The target is the nucleoid-associated protein CMJ74_08925 from Planctomycetia.

Target sequence: MFKGIGDLAGMLKQAQSMGSRMKEMNEQLSAMRATGNAGGGLVEVEVNGLGEMTRISIDPTLLEKKDLELIEDLVPAATNAALQKAKQQQARTMQDLAGGMDIPGLSDAINSLGDPSGNVPPASES

Starting binder sequence: PPKITAEDLSEGLKAAYAEFLDARARRGGDDDDDDDDDLDRRRMRRALRRAVRRLVEEYERQANA

Every structure and outcome below is a computed prediction, and none has been checked by experiment.

## Variant 1

What do L13M, K14L and L48I do to the interaction with the target? They are predicted to loosen it greatly, so the starting design remains the parent.

Met13, in the binder's first helix, keeps leucine's contacts with target Ile56 and Val75. Leu14 still meets target Met53 but trades Thr54 for Arg55 and Ile56. In the second helix, Ile48 holds target Val75 and Pro76 but loses Thr79. Other contacts go too, including the salt bridge from binder Arg49 to target Asp73. The second helix may sit less snugly, though no single substitution can be blamed.

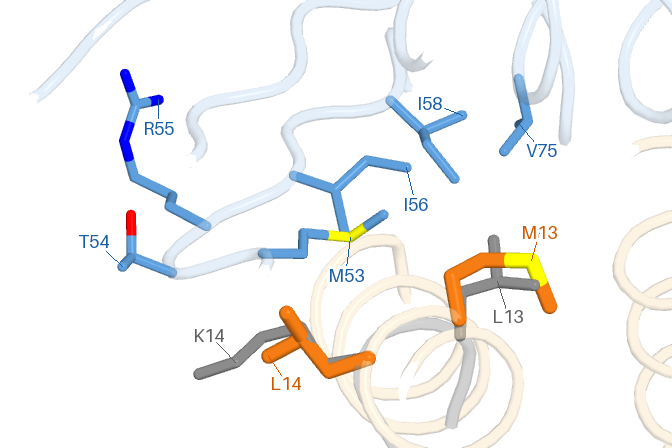
K14L and L13M near target Met53, Thr54, Ile56 and Val75, with old side chains gray, new ones orange and target residues blue. The close-ups each come from a single predicted structure, whose polar contacts are dashed; some don't hold up in repeat predictions, and the text doesn't count them.

## Variant 2

What is the verdict on L13K, L21M, R41M and R45H? They are predicted to be highly detrimental, leaving no reliable binding pose.

In the parent, binder Leu21, Arg41 and Arg45 rest against target Glu52, Asn80 and Pro76, respectively. Leu13 lies against target Ile56 and Val75, and putting a charged lysine on that nonpolar patch is a plausible, unproven cause.

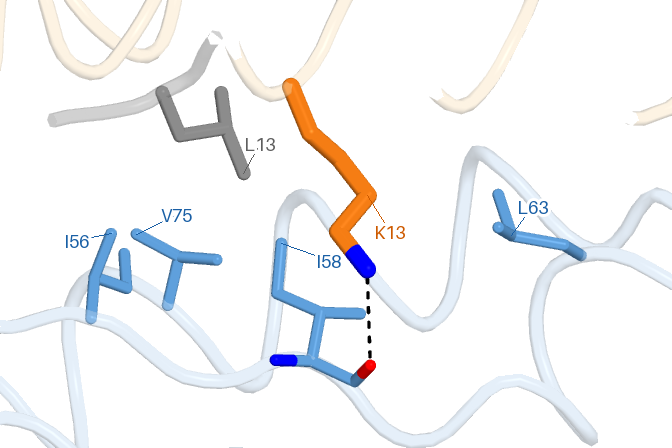
L13K beside target Ile56, Ile58, Leu63 and Val75.

## Variant 3

Does A6I improve binding to the target? No, it is predicted to be a major regression.

Binder Ala6, early in the first helix, fits against target Ile58 and Pro60. With isoleucine there, the complex cannot be placed with confidence. Both residues are nonpolar, so the likely trouble is shape: a bulkier, branched side chain where a methyl group suffices.

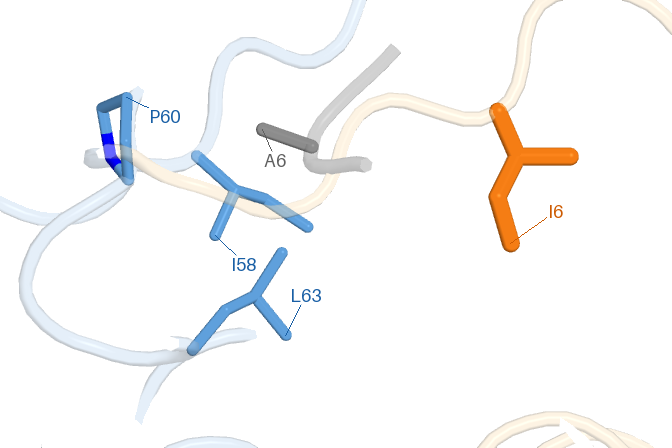
A6I near target Ile58, Pro60 and Leu63, with the variant laid onto the parent's pose.

## Variant 4

How does D33G affect the interaction? It is predicted to hold much as before, and the parent stays.

Binder Asp33 lies in the acidic loop between the helices. Neither it nor glycine makes lasting contact with the target, which probably explains why its charge is dispensable.

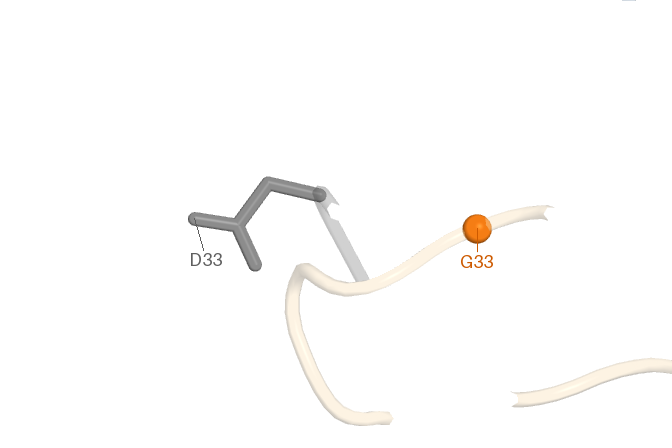
D33G, with the parent laid onto the variant's pose and no target residue close enough to draw.

## Variant 5

How do A6I, R49Y and R53L fare? The predicted harm is large, and no trustworthy pose emerges.

In the parent's second helix, Arg49 forms salt bridges with target Glu72 and Asp73, and Arg53 pairs with Glu72. Tyrosine and leucine cannot supply that charge. However, A6I is very damaging alone, so this variant cannot show what the arginines are worth.

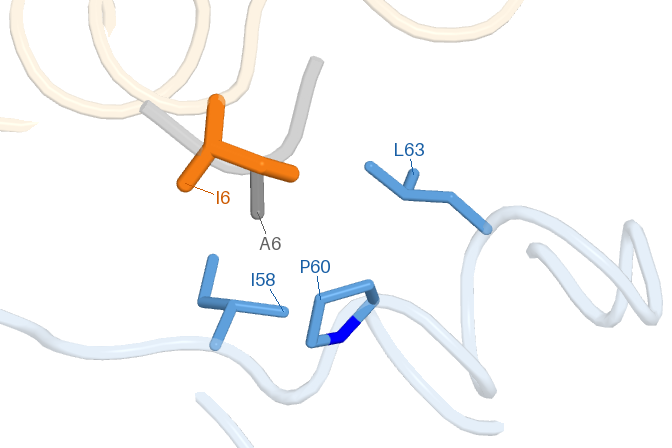
A6I beside target Ile58, Pro60 and Leu63, with the variant superimposed on the parent's pose.

## Variant 6

Do R41Y, R49Y and V52Y make a better binder? No, predicted binding is far worse, with no dependable pose.

The tyrosines replace binder Arg41 against target Asn80, Arg49 at the acidic Glu72 and Asp73, and Val52 among Ile71, Glu72 and Val75. Rings may crowd this face of the helix, and the lost charge may add to the cost.

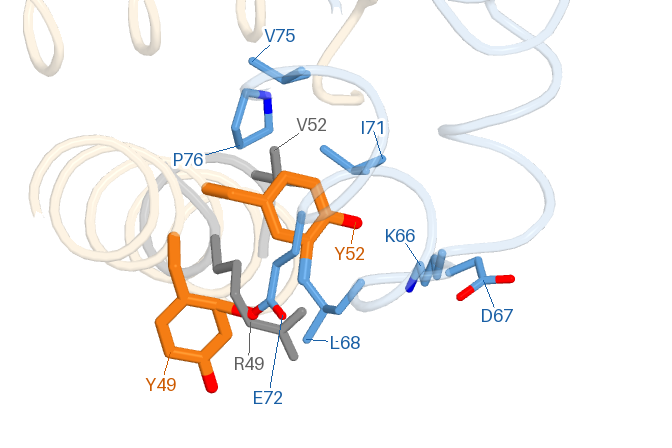
V52Y and R49Y near target Leu68, Ile71, Glu72, Val75 and Pro76.

## Variant 7

What do R41L, L48S and V56F do to the interaction? They loosen it sharply in the prediction.

Binder Leu48 covers target Val75, Pro76 and Thr79, whereas the small, polar serine only grazes the first two. Leu41 gives up target Asn80 and just brushes Pro76, and binder Met44 also loses Asn80. Phe56 keeps valine's contact with target Leu68 and adds Leu63 and Lys66. Extra contact at the edge apparently cannot make up for thinner packing in the middle.

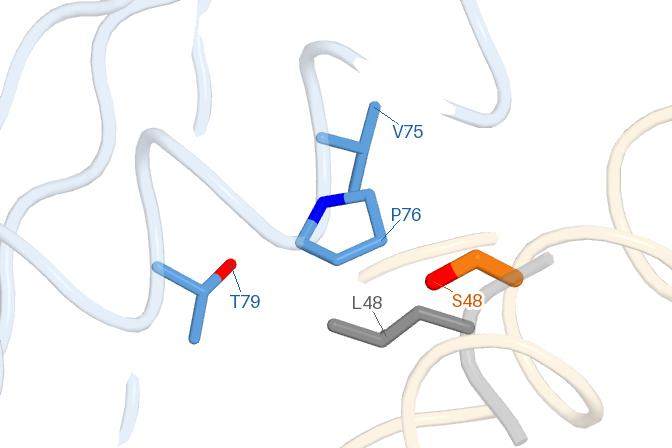
L48S facing target Val75, Pro76 and Thr79.

## Variant 8

What is the verdict on D35G, D37E, R45E and Q62R? They are predicted to be beneficial, and this variant becomes the parent.

Binder Glu37 keeps aspartate's salt bridge to target Lys87, and Glu45 lies against target Pro76 as arginine did. Position 35 in the loop and position 62 in the second helix stay clear of the target, while binder Arg49 loses its salt bridge to Glu72.

The contacts do not explain the gain. Glu45 might ease repulsion among the helix's many arginines, but its effect is not isolated.

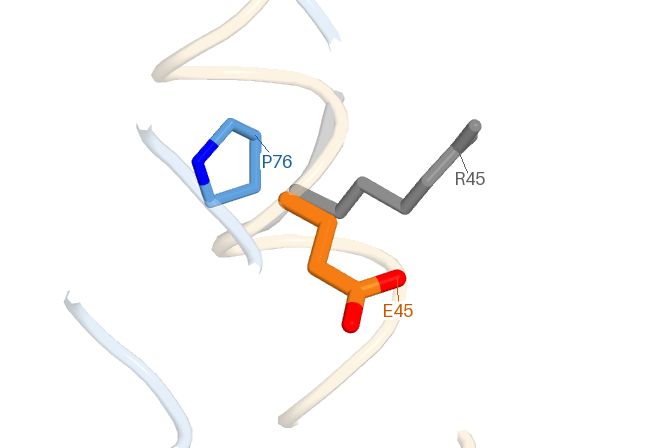
R45E beside target Pro76, with the previous parent laid onto the variant's pose.

## Variant 9

Is V52R an improvement? No, it is a severe predicted regression, and the binder has no convincing pose.

Binder Val52 nestles against target Ile71, Glu72 and Val75. Although Glu72 offers an opposite charge, arginine is long and polar for a spot flanked by nonpolar side chains. This position seems to need a compact, hydrophobic residue, a reading that also fits the variant containing V52Y.

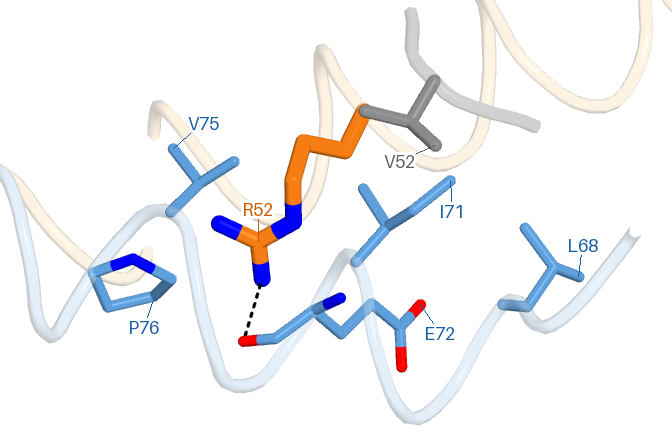
V52R among target Leu68, Ile71, Glu72 and Val75.

## Variant 10

How do A6L, Y17K and V56I affect the interaction? They are predicted to weaken it greatly, leaving its geometry uncertain.

Binder Tyr17, in the first helix, hydrogen-bonds to the backbone of target Gly51 and lies against Glu52 and Met53. Lysine lacks both its ring and its hydroxyl. Leu6 adds bulk where alanine meets target Pro60, recalling A6I, while V56I is a milder change at target Leu68. Either of the first two could account for the loss.

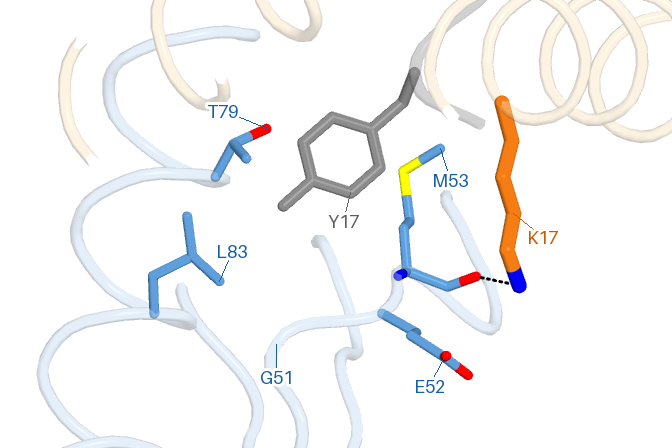
Y17K near target Gly51, Glu52 and Met53.

## Variant 11

How does D33G fare in the current parent? It is predicted to be neutral and is not kept.

This parent already has glycine at loop position 35, yet binder position 33 still makes no persistent target contact with either residue.

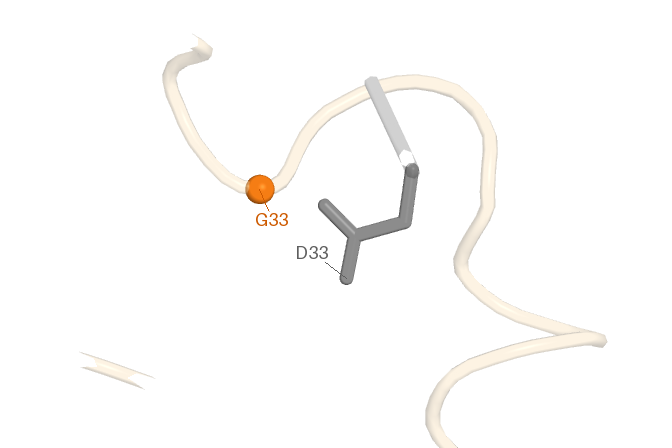
D33G, with the parent superimposed on the variant's pose and no target residue within drawing range.

## Variant 12

Do P2E, L13D, E37N and R53N improve binding? No, the predicted regression is large, and no reliable pose is found.

In the parent, Pro2 touches target Leu63 and Leu13 covers Ile56 and Val75, so both nonpolar contacts receive an acid. The asparagines remove the charges that pair binder Glu37 with target Lys87 and Arg53 with Glu72. As with L13K, a charge at position 13 is a suspect, but not the only one.

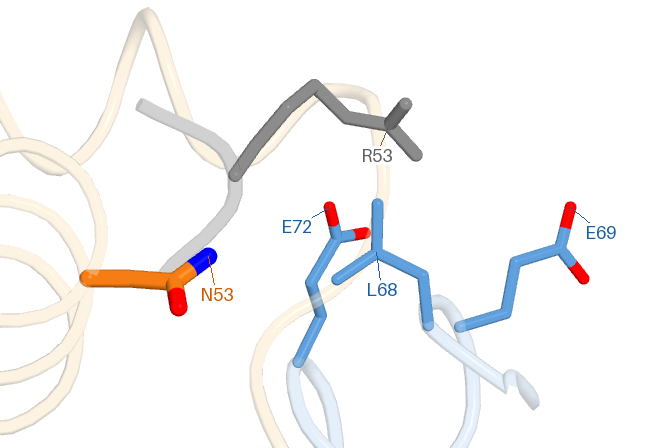
R53N near target Leu68, Glu69 and Glu72, with the variant laid onto the parent's pose.

## Variant 13

What does S10A do to the interaction? Nothing notable is predicted, so the parent is retained.

Binder Ser10, in the first helix, touches target Ile56 and hydrogen-bonds to its backbone. Alanine keeps the packing without the bond, and binder Ala6 regains contact with target Ile58. The hydroxyl seems dispensable, perhaps because alanine's packing and preference for helices compensate.

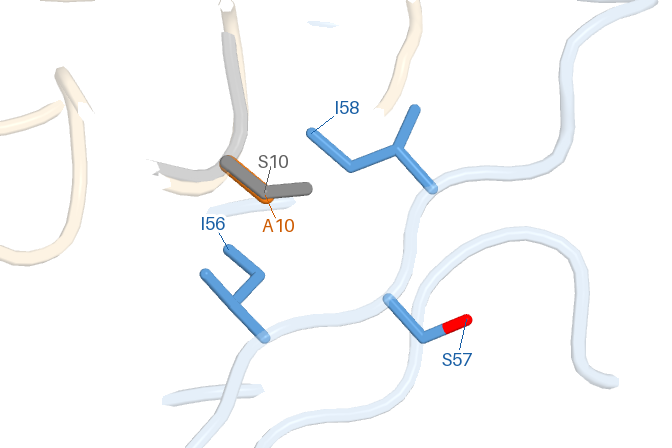
S10A beside target Ile56, Ser57 and Ile58.

## Variant 14

What is the verdict on L9N, Y17R, E45Y and R53T? They are strongly detrimental in the prediction, which gives no credible pose.

Asparagine replaces the nonpolar contact of binder Leu9 with target Ile58, and arginine removes the Tyr17 ring from the target's Gly51 to Met53 loop. Tyr45 brings bulk where glutamate meets target Pro76, and Thr53 cannot form arginine's salt bridge to Glu72. With both helices altered, the causes cannot be separated.

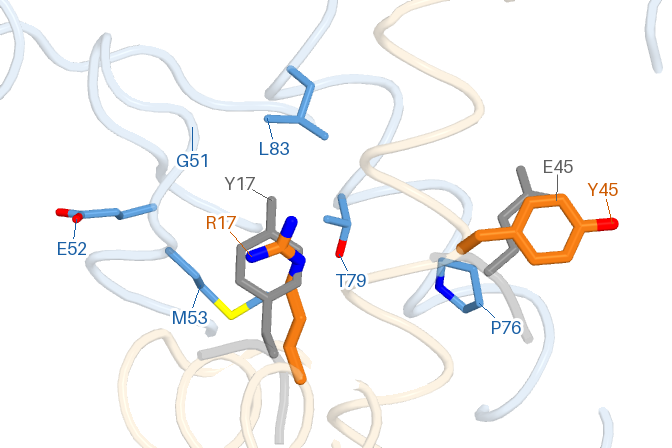
Y17R and E45Y near target Gly51, Glu52, Met53 and Pro76, with the variant laid onto the parent's pose.

## Variant 15

Do S10A, D22R and Y59A improve binding? Yes, an improvement is predicted, and all three pass into the new parent.

Binder Ala10 again keeps its contact with target Ile56 without the hydrogen bond, and Ala6 picks up target Ile58. Positions 22 and 59, in the first and second helices, have no stable target contact before or after. Since S10A alone is neutral, the gain probably involves D22R, Y59A or the combination, perhaps through the binder's own fold.

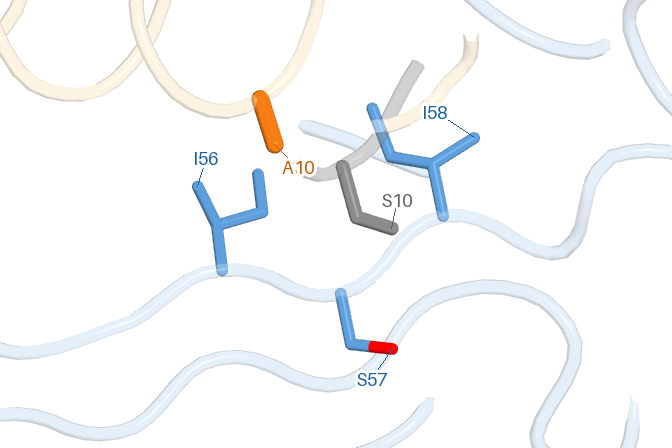
S10A against target Ile56, Ser57 and Ile58.

## Variant 16

How does P1S affect the interaction? It is predicted to tighten it, and this variant becomes the parent.

Neither proline nor serine at the binder's flexible N-terminus makes sustained contact with the target. The gain belongs to this substitution, but the contacts offer no reason for it.

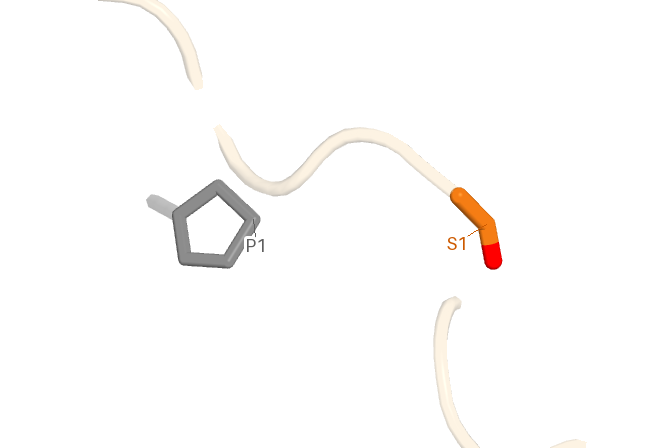
P1S, with the previous parent laid onto the variant's pose and no target residue near enough to draw.

## Variant 17

How do K3A, K14V and R46E fare? They are predicted to be neutral and are not carried forward.

Binder Lys14 lies against target Met53 and Thr54 and, in this parent, hydrogen-bonds to the Thr54 backbone. Valine keeps Met53 and swaps Thr54 for Arg55, suggesting that the bond is not essential. Positions 3 and 46 make no lasting target contact either way.

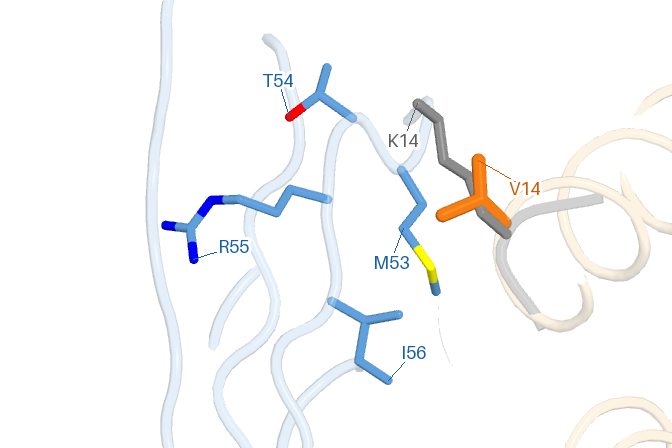
K14V beside target Met53, Thr54, Arg55 and Ile56.

## The resulting design

Variant 16 is the best overall, carrying P1S, S10A, D22R, D35G, D37E, R45E, Y59A and Q62R. Its interface is modelled with confidence, and it is predicted to bind far better than the starting design.

Final binder sequence: SPKITAEDLAEGLKAAYAEFLRARARRGGDDDDDGDEDLDRRRMERALRRAVRRLVEEAERRANA

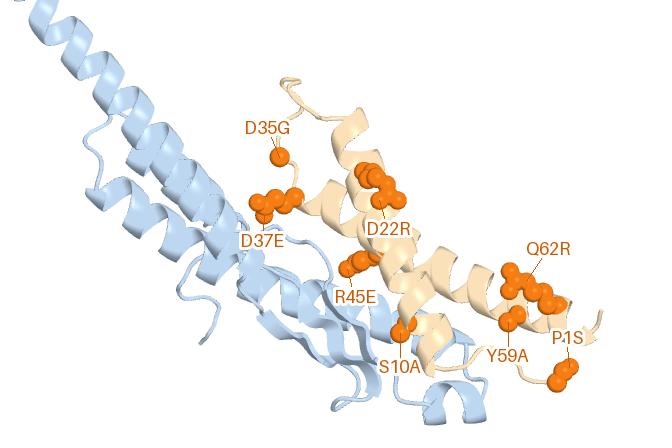
The whole final complex, with the target pale blue, the binder pale orange and side chains that differ from the start as orange spheres.

## What the target wants

The predictions favor a close-fitting, largely nonpolar center. In the binder's first helix, that means small Ala6 against target Ile58 and Pro60, Leu9 against Ile58, and Leu13 against Ile56 and Val75. Position 10 accepts serine or alanine, and Tyr17 supplies a ring and a backbone hydrogen bond at the Gly51 loop. In the second helix, Leu48 covers target Val75, Pro76 and Thr79, and compact Val52 fits against Ile71 and Val75.

Around this center, the favored design pairs charges: binder Glu37 with target Lys87, Arg49 with Asp73, and Arg53 with Glu72. Its Glu45 also hydrogen-bonds to target Asn80. None of these is tested in isolation.

The clearest things to avoid are isoleucine at binder position 6 and arginine at 52, and probably similar bulk at either. Combined substitutions also caution against charge at 13, polar residues at 9 or 48, and loss of the ring at 17. The predicted gains come with the hydrophobic center intact and changes made at its margins or away from the target.